Biochemist: The target is a DUF995 domain-containing protein from Mesorhizobium: MAVFLLASTAPSHAESYSNLQGKGYETGKLSRGASGSLGWFVSNGEKKYFCRMRVGVAYVGNTGMVAFTSSGRQIPADRKVYENYTGGPDPSIPQLSDLKAGKPNARDVGSCGPAK

The starting antibody Fv, numbered sequentially along its heavy (H:) and light (L:) chains, is: VH: EVQLVESGGGLVQPGGSLRLSCAASGFSLTFSTINWVRQAPGKGLEWVGEIFMSGKTSTTHYAESVKGRFTISRDDSKNSLYLQMNSLKTEDTAVYYCARQRRKGFPPSPGDTNEDPWGQGTTVTVSS VL: DIVMTQTPLSLSVTPGQPASISCKSSQSLVSYDGKNSLNWVLQKPGQSPQRLIYEGSNRDSGVPDRFSGSGSGTDFTLKISRVEAEDVGVYYCMQTYEYLTFGQGTKLEIK

In silico complex, binder last:
């Protein structure tokens, strides 16, 4: 419960991405925060958060796929072989273009912390 | 049991070539990242290169000191990797290890574990 | 390139006493998922390296709980609460953020 939440190490003002969207915050393009983590700045013009990306793989168009390394480097991946291991196409896997454009689904976004 | 076993080390003259093997057992290379790491006598560990494998595709990267001379390749039928070393220098003398680096975002292969094993190493000596 | 700086380079410890090894990176090792891309490996005399700690603080299976890793971002510490004879060897921190880079190693000996 509270002890479990302390393992996140986030500031006491951590927010969920869904809550920020519900408050009318806008998501910027995919970028790097101060710590070097890949993710999005999410702001309403007064307050600004950085929300980490929580995506290990993304689809590229109709037939492609990339995997992300720890540093966020994109490596081509074999979509058919991946889907064979996972049991078929997975509609929850995001499109890379959506991630880059600041249009992730809530499941693609991890913790959000105050920026600056 | 997840294992890596290197072989193919030996004595070679400067300018020569040698091919090392890294055989994997207990897991498939299909969605694996394998690194080659070397250790010169009495020295620390030095990264040589990686192969990032995804199905039939591979992406390789090399340390600057070996780029253009060393090539990592795979043989899926033997669940093995090779390190082809050309234009060898005395500075390449080392024990060579292969080591798995488990990747984020990929499901494990059947029989796979959350281990990043190192092989036992194979010794390369480049000497006149 | 990511530079890993390890201190001390040598450590001589009386059995039962604690040991501490520091590792600093030239840049943050926090990966896209918020975890630290930093492992500790041990090379015992005459053996190949073996991983002890991954992602900064997680012990591998079979690693005694007297080993603990801590730190985040650029500063990491490996602690051994009570050193035993089987702990002798060379300890390396290893970043896994962008390829691999190793600290210089810390040789642990029993006094």
């Amino acid at each position: 419960m509270a002890v479990f939440l302390l393992a996140s190490t986030a500031p006491s003002h951590a927010e969920s991405y869904s809550n920020l969207q519900g408050k009318g915050y806008e998501t910027g393009k995919l970028s790097r925060g101060a710590s070097g983590s890949l993710g999005w700045f999410v702001s309403n013009g007064e307050k600004k958060y950085f929300c980490r990306m929580r995506v290990g793989v993304a689809y590229v168009g109709n037939t492609g796929m990339v995997a992300f390394t720890s540093s966020g480097r994109q490596i081509p991946a074999d979509r058919k072989v991946y889907e064979n291991y996972t049991g078929g196409p997975d509609p929850s896997i995001p499109q890379l273009s959506d991630l880059k454009a600041g249009k992730p689904n809530a499941r693609d976004v991890g913790s959000c912390g105050p920026a600056k | 049991e997840v294992q890596l076993v290197e072989s193919g080390g030996g004595l070679v003259q400067p300018g020569g070539s040698l091919r090392l093997s890294c055989a994997a057992s207990g897991f498939s290379l299909t969605f694996s990242t394998i690194n080659w790491v070397r250790q010169a006598p009495g020295k620390g560990l030095e990264w040589v290169g990686e192969i990032f494998m995804s199905g039939k595709t591979s992406t390789t990267h090399y340390a600057e000191s070996v780029k253009g001379r060393f090539t990592i390749s795979r043989d899926d039928s033997k669940n093995s990797l090779y390190l082809q070393m050309n234009s060898l220098k005395t500075e390449d003398t080392a024990v060579y290890y292969c080591a798995r680096q488990r990747r984020k975002g990929f499901p494990p292969s059947p029989g796979d574990t959350n281990e990043d094993p190192w092989g036992q190493g194979t010794t390369v000596t480049v000497s006149s | 390139d990511i530079v890993m700086t390890q201190t001390p380079l040598s450590l001589s410890v009386t059995p039962g006493q604690p040991a501490s090894i520091s590792c600093k990176s030239s840049q943050s090792l926090v990966s896209y998922d918020g975890k630290n891309s930093l492992n500790w490996v041990l090379q015992k005399p005459g053996q190949s390296p073996q991983r002890l700690i991954y992602e900064g603080s997680n012990r591998d299976s079979g690693v005694p709980d007297r080993f603990s890793g801590s730190g985040s971002g650029t500063d990491f510490t490996l602690k051994i609460s009570r050193v035993e004879a089987e702990d002798v060897g060379v300890y390396y921190c290893m970043q896994t953020y962008e390829y691999l880079t190793f600290g210089q190693g810390t040789k642990l000996e029993i006094k």

Structural biologist: Every structure and change in binding here is predicted, not measured.

Biochemist: Would H:S28V, L:S31F and L:Y32F hurt how this binder sticks to the target?

Structural biologist: Yes, they're predicted to hurt badly. In the starting design, our baseline, L:Ser31 touches the target's Ser70, and L:Tyr32 nestles among target residues including Met53, Val55 and Phe68. The variant cannot be placed reliably, so the cause is unclear.

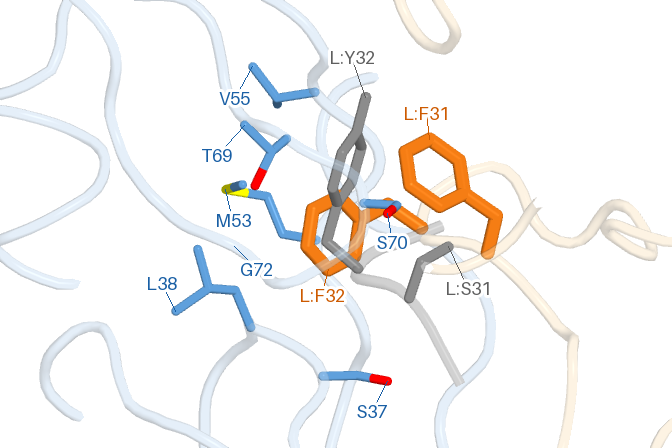
L:Y32F and L:S31F near target Met53, Val55 and Ser70, with old side chains gray, new ones orange and target residues blue. In every panel, a dashed line is a polar contact in that particular model; a bond that most other predictions lack is treated as absent in the text.

Biochemist: Does the variant with H:F52Y, L:S37R and L:Y97K outperform the baseline?

Structural biologist: No, it should fall far short. H:Phe52 normally covers target Ala67, Thr69 and Ile75, while L:Tyr97 lies against target Ser70 and Ser71. Added polarity and charge may suit these patches poorly, but there is no dependable structure to check.

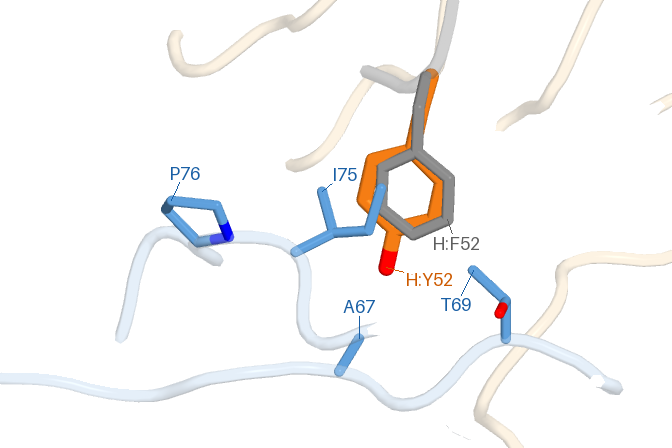
H:F52Y overlaid on the baseline pose, beside target Ala67, Thr69 and Ile75.

Biochemist: What do H:S109F, L:D33S and L:E98Y do to binding?

Structural biologist: They're predicted to weaken it. H:Phe109 reaches target Tyr85 and L:Ser33 meets target Arg54, but L:Tyr98 merely leans on target Arg73, where glutamate forms a salt bridge. That loss may outweigh the gains.

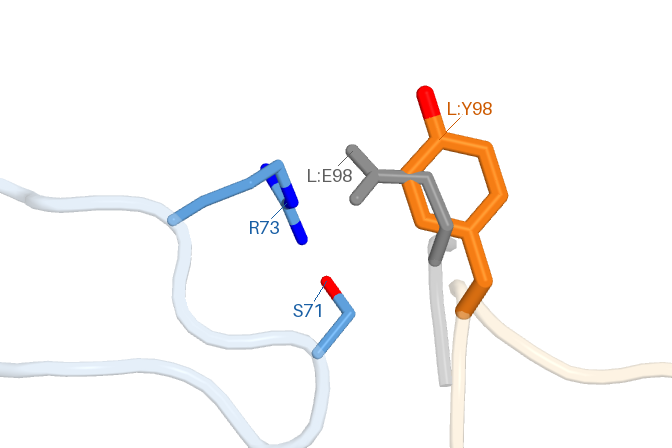
L:E98Y beside target Ser71 and Arg73.

Biochemist: Are H:G55N, L:Y97W and L:Y99F deleterious?

Structural biologist: No, they're predicted to be neutral, so the baseline stays. H:Asn55 adds a backbone hydrogen bond to target Asp78, L:Trp97 preserves the backbone bond with target Ser71, and L:Phe99 largely lets go of target Arg73. These effects may cancel.

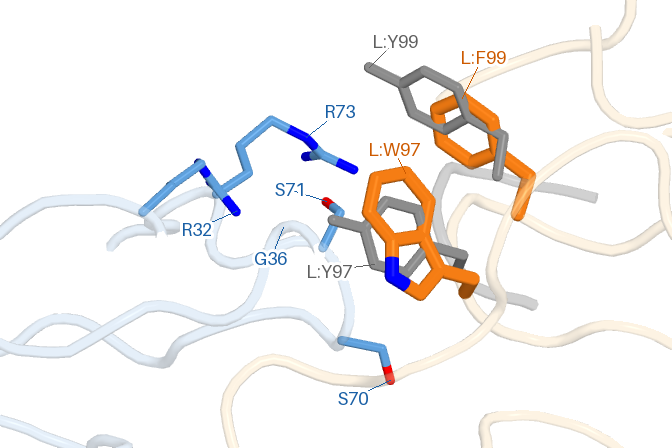
L:Y97W and L:Y99F near target Ser70, Ser71 and Arg73.

Biochemist: How would you characterize the impact of H:P107W, L:V30N and L:S31E on the bound state?

Structural biologist: It is modelled as destabilized. L:Asn30 and L:Glu31 hydrogen-bond to target Ser37 and Ser70, but H:Trp107 loses proline's contact with target Thr86, and H:Phe106 leaves target Ala67. Perhaps the bulky tryptophan unsettles CDR-H3.

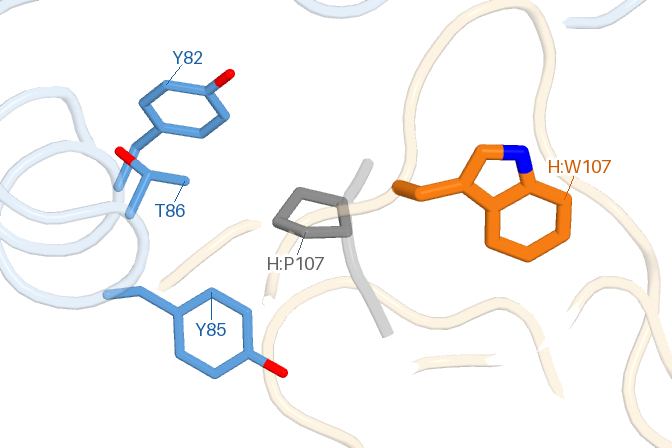
H:P107W near target Tyr82, Tyr85 and Thr86.

Biochemist: Does H:T30L improve binding?

Structural biologist: Yes, in the prediction, and it becomes the baseline. This CDR-H1 residue gives up target Tyr85 and only grazes Val81, while H:Lys104 gains contact with target Ser70. The contacts don't readily explain the improvement.

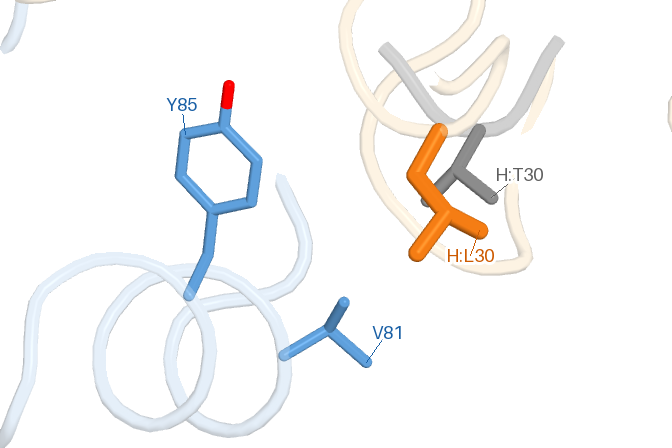
H:T30L beside target Val81 and Tyr85.

Biochemist: Would H:F52W, H:P107V and L:G34Y hurt?

Structural biologist: No, I'd expect no real effect, and they aren't kept. H:Trp52 holds target Thr69 and Ile75 but loses Ala67, and H:Val107 trades target Tyr82 for Thr86. L:Tyr34 reaches target Arg54, Gly110 and Ser111, yet the combination brings no net benefit.

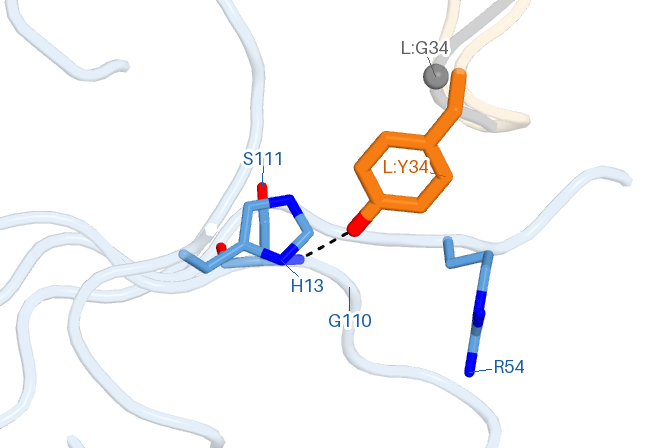
L:G34Y near target Arg54, Gly110 and Ser111, with the old binder overlaid on the new pose.

Biochemist: Is it fair to say H:F31R, H:F52G and L:V30I beat the baseline?

Structural biologist: No, predicted binding is far poorer, with no trustworthy placement. The baseline's H:Phe31 rests on the target helix at Val81 and Tyr82, and H:Phe52 covers target Ile75. Removing both rings plausibly strips away important hydrophobic packing.

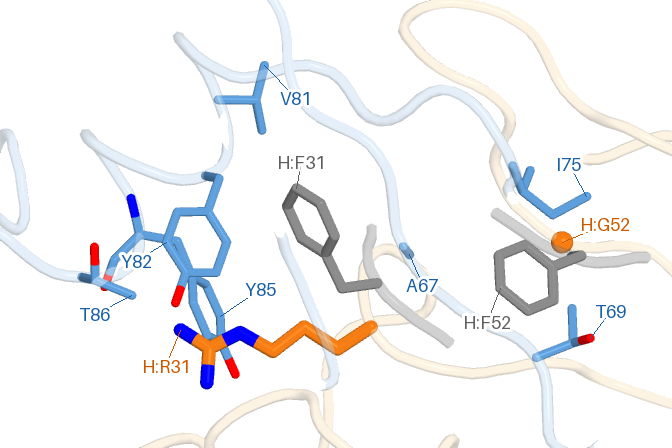
H:F31R and H:F52G overlaid on the baseline pose, near target Ile75, Val81 and Tyr82.

Biochemist: What happens to binding with H:S54M, L:D33Q and L:G34Q?

Structural biologist: It's computed to weaken sharply. H:Met54 extends from target Ala77 to Ala67, and L:Gln34 engages target Arg52 and Ser111, but H:Phe106 loses target Tyr82. Methionine may crowd that region, though this step doesn't isolate it.

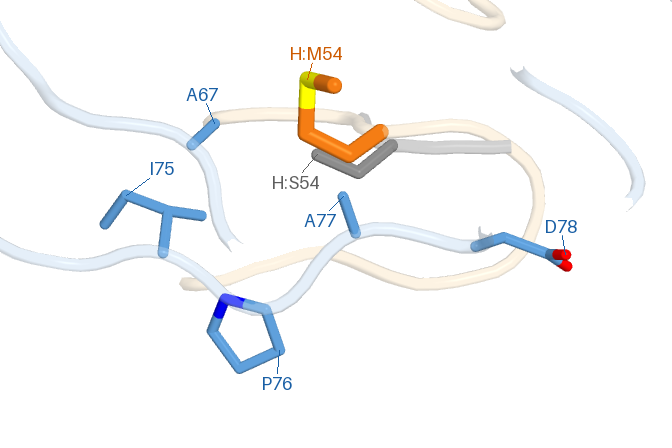
H:S54M beside target Ala67, Ala77 and Asp78.

Biochemist: Is L:Y32S deleterious?

Structural biologist: Yes, it's predicted to be. This CDR-L1 tyrosine fits against target Leu38, Met53, Val55 and Phe68, among others. Serine makes hydrogen bonds to the target backbone but loses that packing, suggesting the large ring matters.

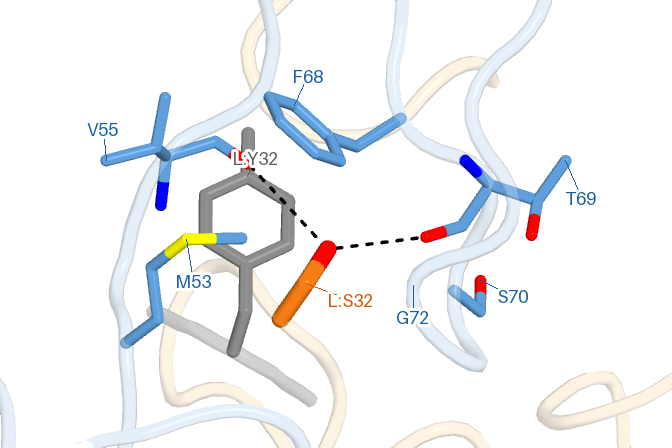
L:Y32S near target Met53, Val55 and Phe68, with the old binder overlaid on the new pose.

Biochemist: How do H:R103M, H:S109P and L:Y97L affect the bound state?

Structural biologist: They're predicted to stabilize it, and all carry forward. L:Leu97 touches target Ser70 and Ser71 without tyrosine's backbone bond. H:Met103 has no persistent contact, and H:Pro109 loses serine's hydrogen bond to target Tyr85, which H:Pro107 now meets. A better-shaped CDR-H3 is possible, but no mutation earns individual credit.

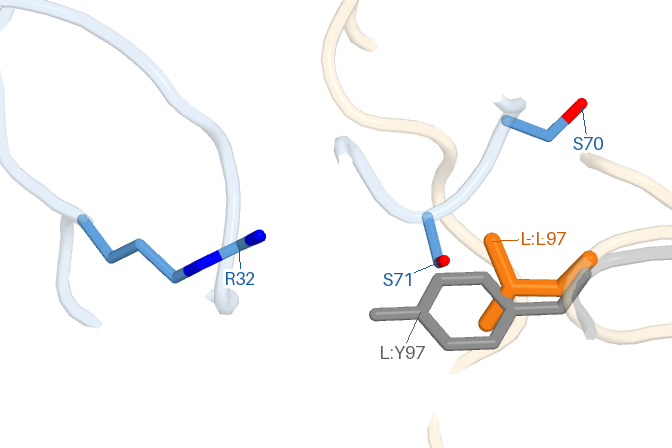
L:Y97L beside target Ser70 and Ser71.

Biochemist: Do L:S31H, L:D33E and L:Y99E improve binding?

Structural biologist: No, they're expected to make it much worse. L:His31 stays on target Ser70 and L:Glu33 engages target Arg54 and Val55, while L:Glu99 loses a faint contact with target Arg73 and H:Lys56 its backbone bond to target Asp78. That hardly explains so large a drop.

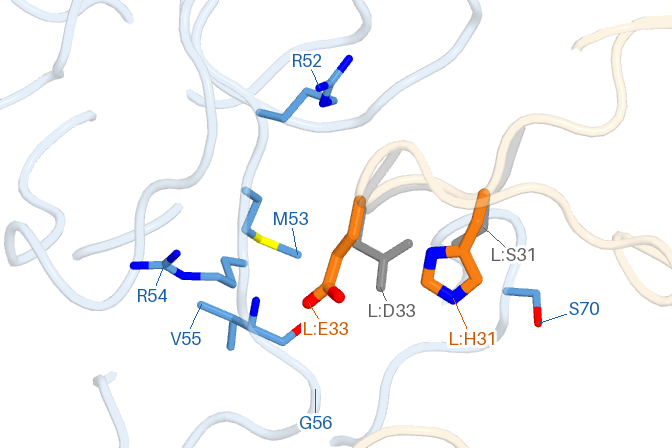
L:D33E and L:S31H near target Arg54, Val55 and Ser70.

Biochemist: Would H:S54V hurt?

Structural biologist: Yes, it's predicted to hurt. Valine still touches target Ala77 from CDR-H2, but nearby H:Lys56 loses its backbone bond to target Asp78. Either branching or the missing hydroxyl could be responsible.

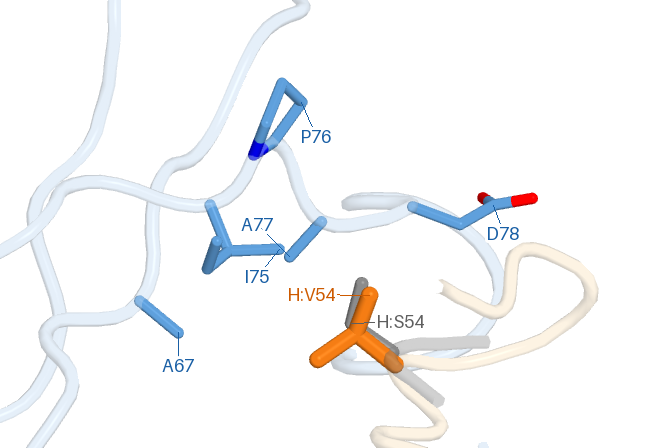
H:S54V beside target Ala77 and Asp78.

Biochemist: Does H:S54T outperform the baseline?

Structural biologist: No, predicted binding is on par, so serine stays. Threonine keeps target Ala77 and hydrogen-bonds with the backbone of Pro76 and Asp78. It branches like valine, so the hydroxyl probably makes the difference.

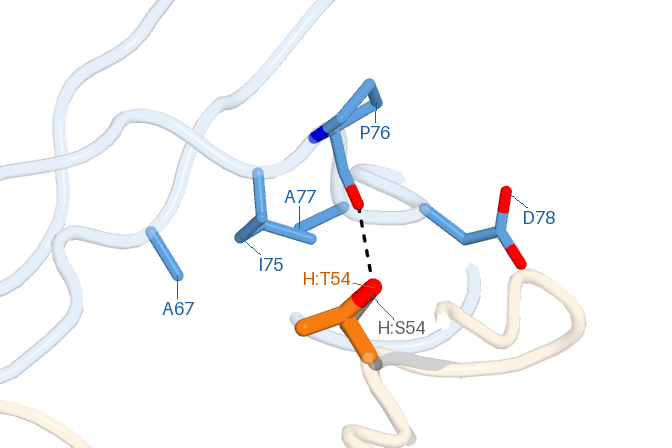
H:S54T beside target Pro76, Ala77 and Asp78.

Biochemist: What do H:L30T, H:F106L and L:L97Y do to binding?

Structural biologist: They're predicted to strengthen it, giving a new baseline. The reversions return H:Thr30 to target Tyr85 and restore L:Tyr97's backbone bond with target Ser71. H:Leu106 keeps target Ala67 and Tyr82 but releases Val57, while L:Ser31 and L:Ser37 gain hydrogen bonds to target Ser70. The smaller leucine may let the loops seat better, though it isn't tested alone.

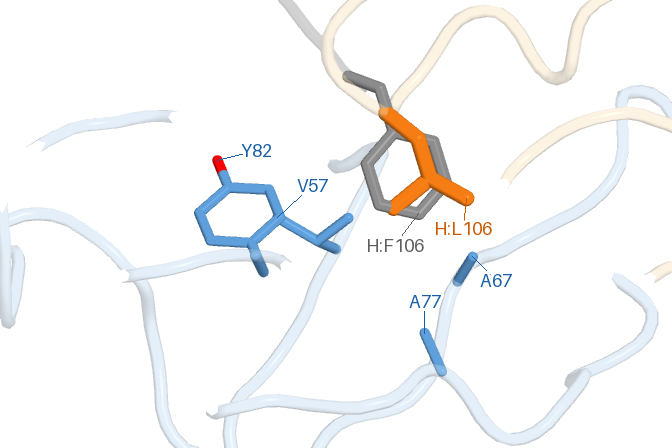
H:F106L among target Val57, Ala67 and Tyr82.

Biochemist: Are H:S54F, H:P110M and L:S37N deleterious?

Structural biologist: Yes, severely, by prediction. H:Phe54 reaches target Tyr82 but forfeits serine's hydrogen bond to the Asp78 backbone. H:Met110 loses proline's contact with target Tyr85, while L:Asn37 still bonds to target Ser70. The new ring may displace H:Phe31, which leaves target Tyr82.

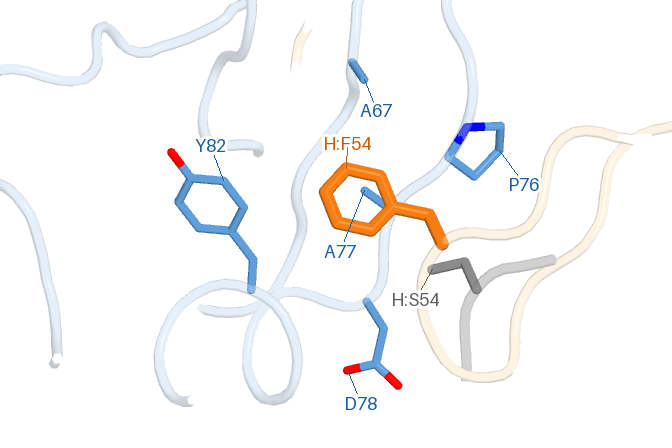
H:S54F near target Ala77, Asp78 and Tyr82.

Biochemist: How does the bound state respond to H:G55R, H:P109W and L:Y99R?

Structural biologist: It is modelled as greatly destabilized. H:Arg55 presses against target Asp78 and Val81, and H:Trp109 against target Tyr85, but H:Pro107 loses target Tyr85 and Thr86, and H:Ser54 its hydrogen bond. L:Arg99 scarcely reaches target Arg73, possibly through charge repulsion.

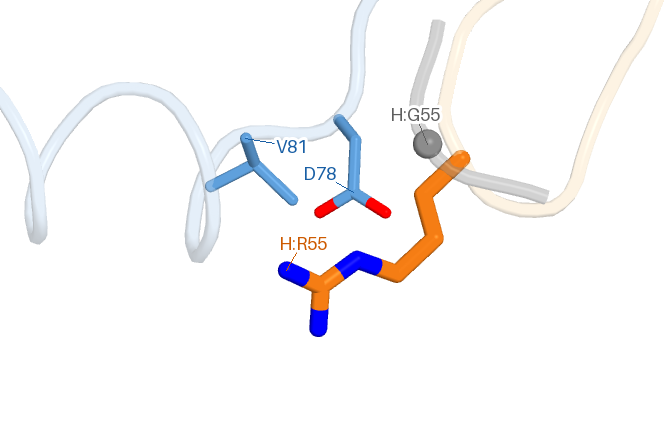
H:G55R beside target Asp78 and Val81.

Biochemist: Which design comes out best?

Structural biologist: The one differing from the start by H:R103M, H:F106L and H:S109P, all in CDR-H3. It is predicted to bind far better than the start, with a confidently modelled interface: VH: EVQLVESGGGLVQPGGSLRLSCAASGFSLTFSTINWVRQAPGKGLEWVGEIFMSGKTSTTHYAESVKGRFTISRDDSKNSLYLQMNSLKTEDTAVYYCARQRMKGLPPPPGDTNEDPWGQGTTVTVSS VL: DIVMTQTPLSLSVTPGQPASISCKSSQSLVSYDGKNSLNWVLQKPGQSPQRLIYEGSNRDSGVPDRFSGSGSGTDFTLKISRVEAEDVGVYYCMQTYEYLTFGQGTKLEIK

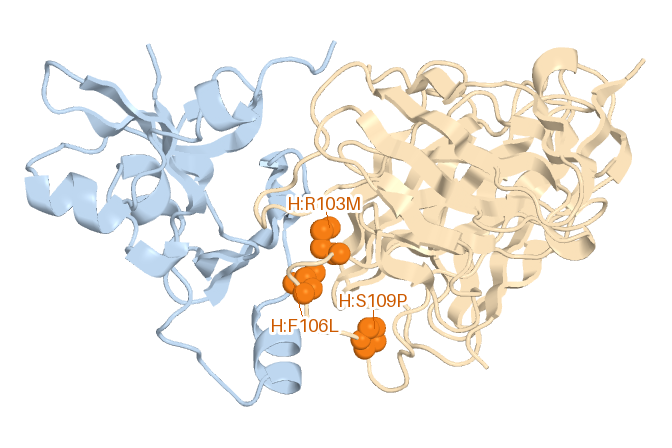
The final complex, target pale blue and binder pale orange, with side chains that differ from the start as orange spheres.

Biochemist: So what does this target want from a binder?

Structural biologist: The predictions favor hydrophobic cover for the target's helix at Val81, Tyr82 and Tyr85, supplied by aromatic H:Phe31 and compact H:Leu106, H:Pro107 and H:Pro110. Nearby, H:Phe52 covers target Ile75 and H:Met103 meets target Thr69. They also favor a large ring at L:Tyr32 against target Val55 and Phe68, a small hydroxyl side chain at H:Ser54 beside the target's Asp78 backbone, and hydrogen bonds to target Ser70 and Ser71 from L:Ser31, L:Ser37 and the L:Tyr97 backbone.

They argue against serine in place of L:Tyr32 or valine in place of H:Ser54. Less certainly, since the mutations come in groups, they disfavor bulk at H:Ser54, stripping the rings from H:Phe31 and H:Phe52, and replacing L:Glu98 with tyrosine or L:Tyr99 with a charged residue near target Arg73.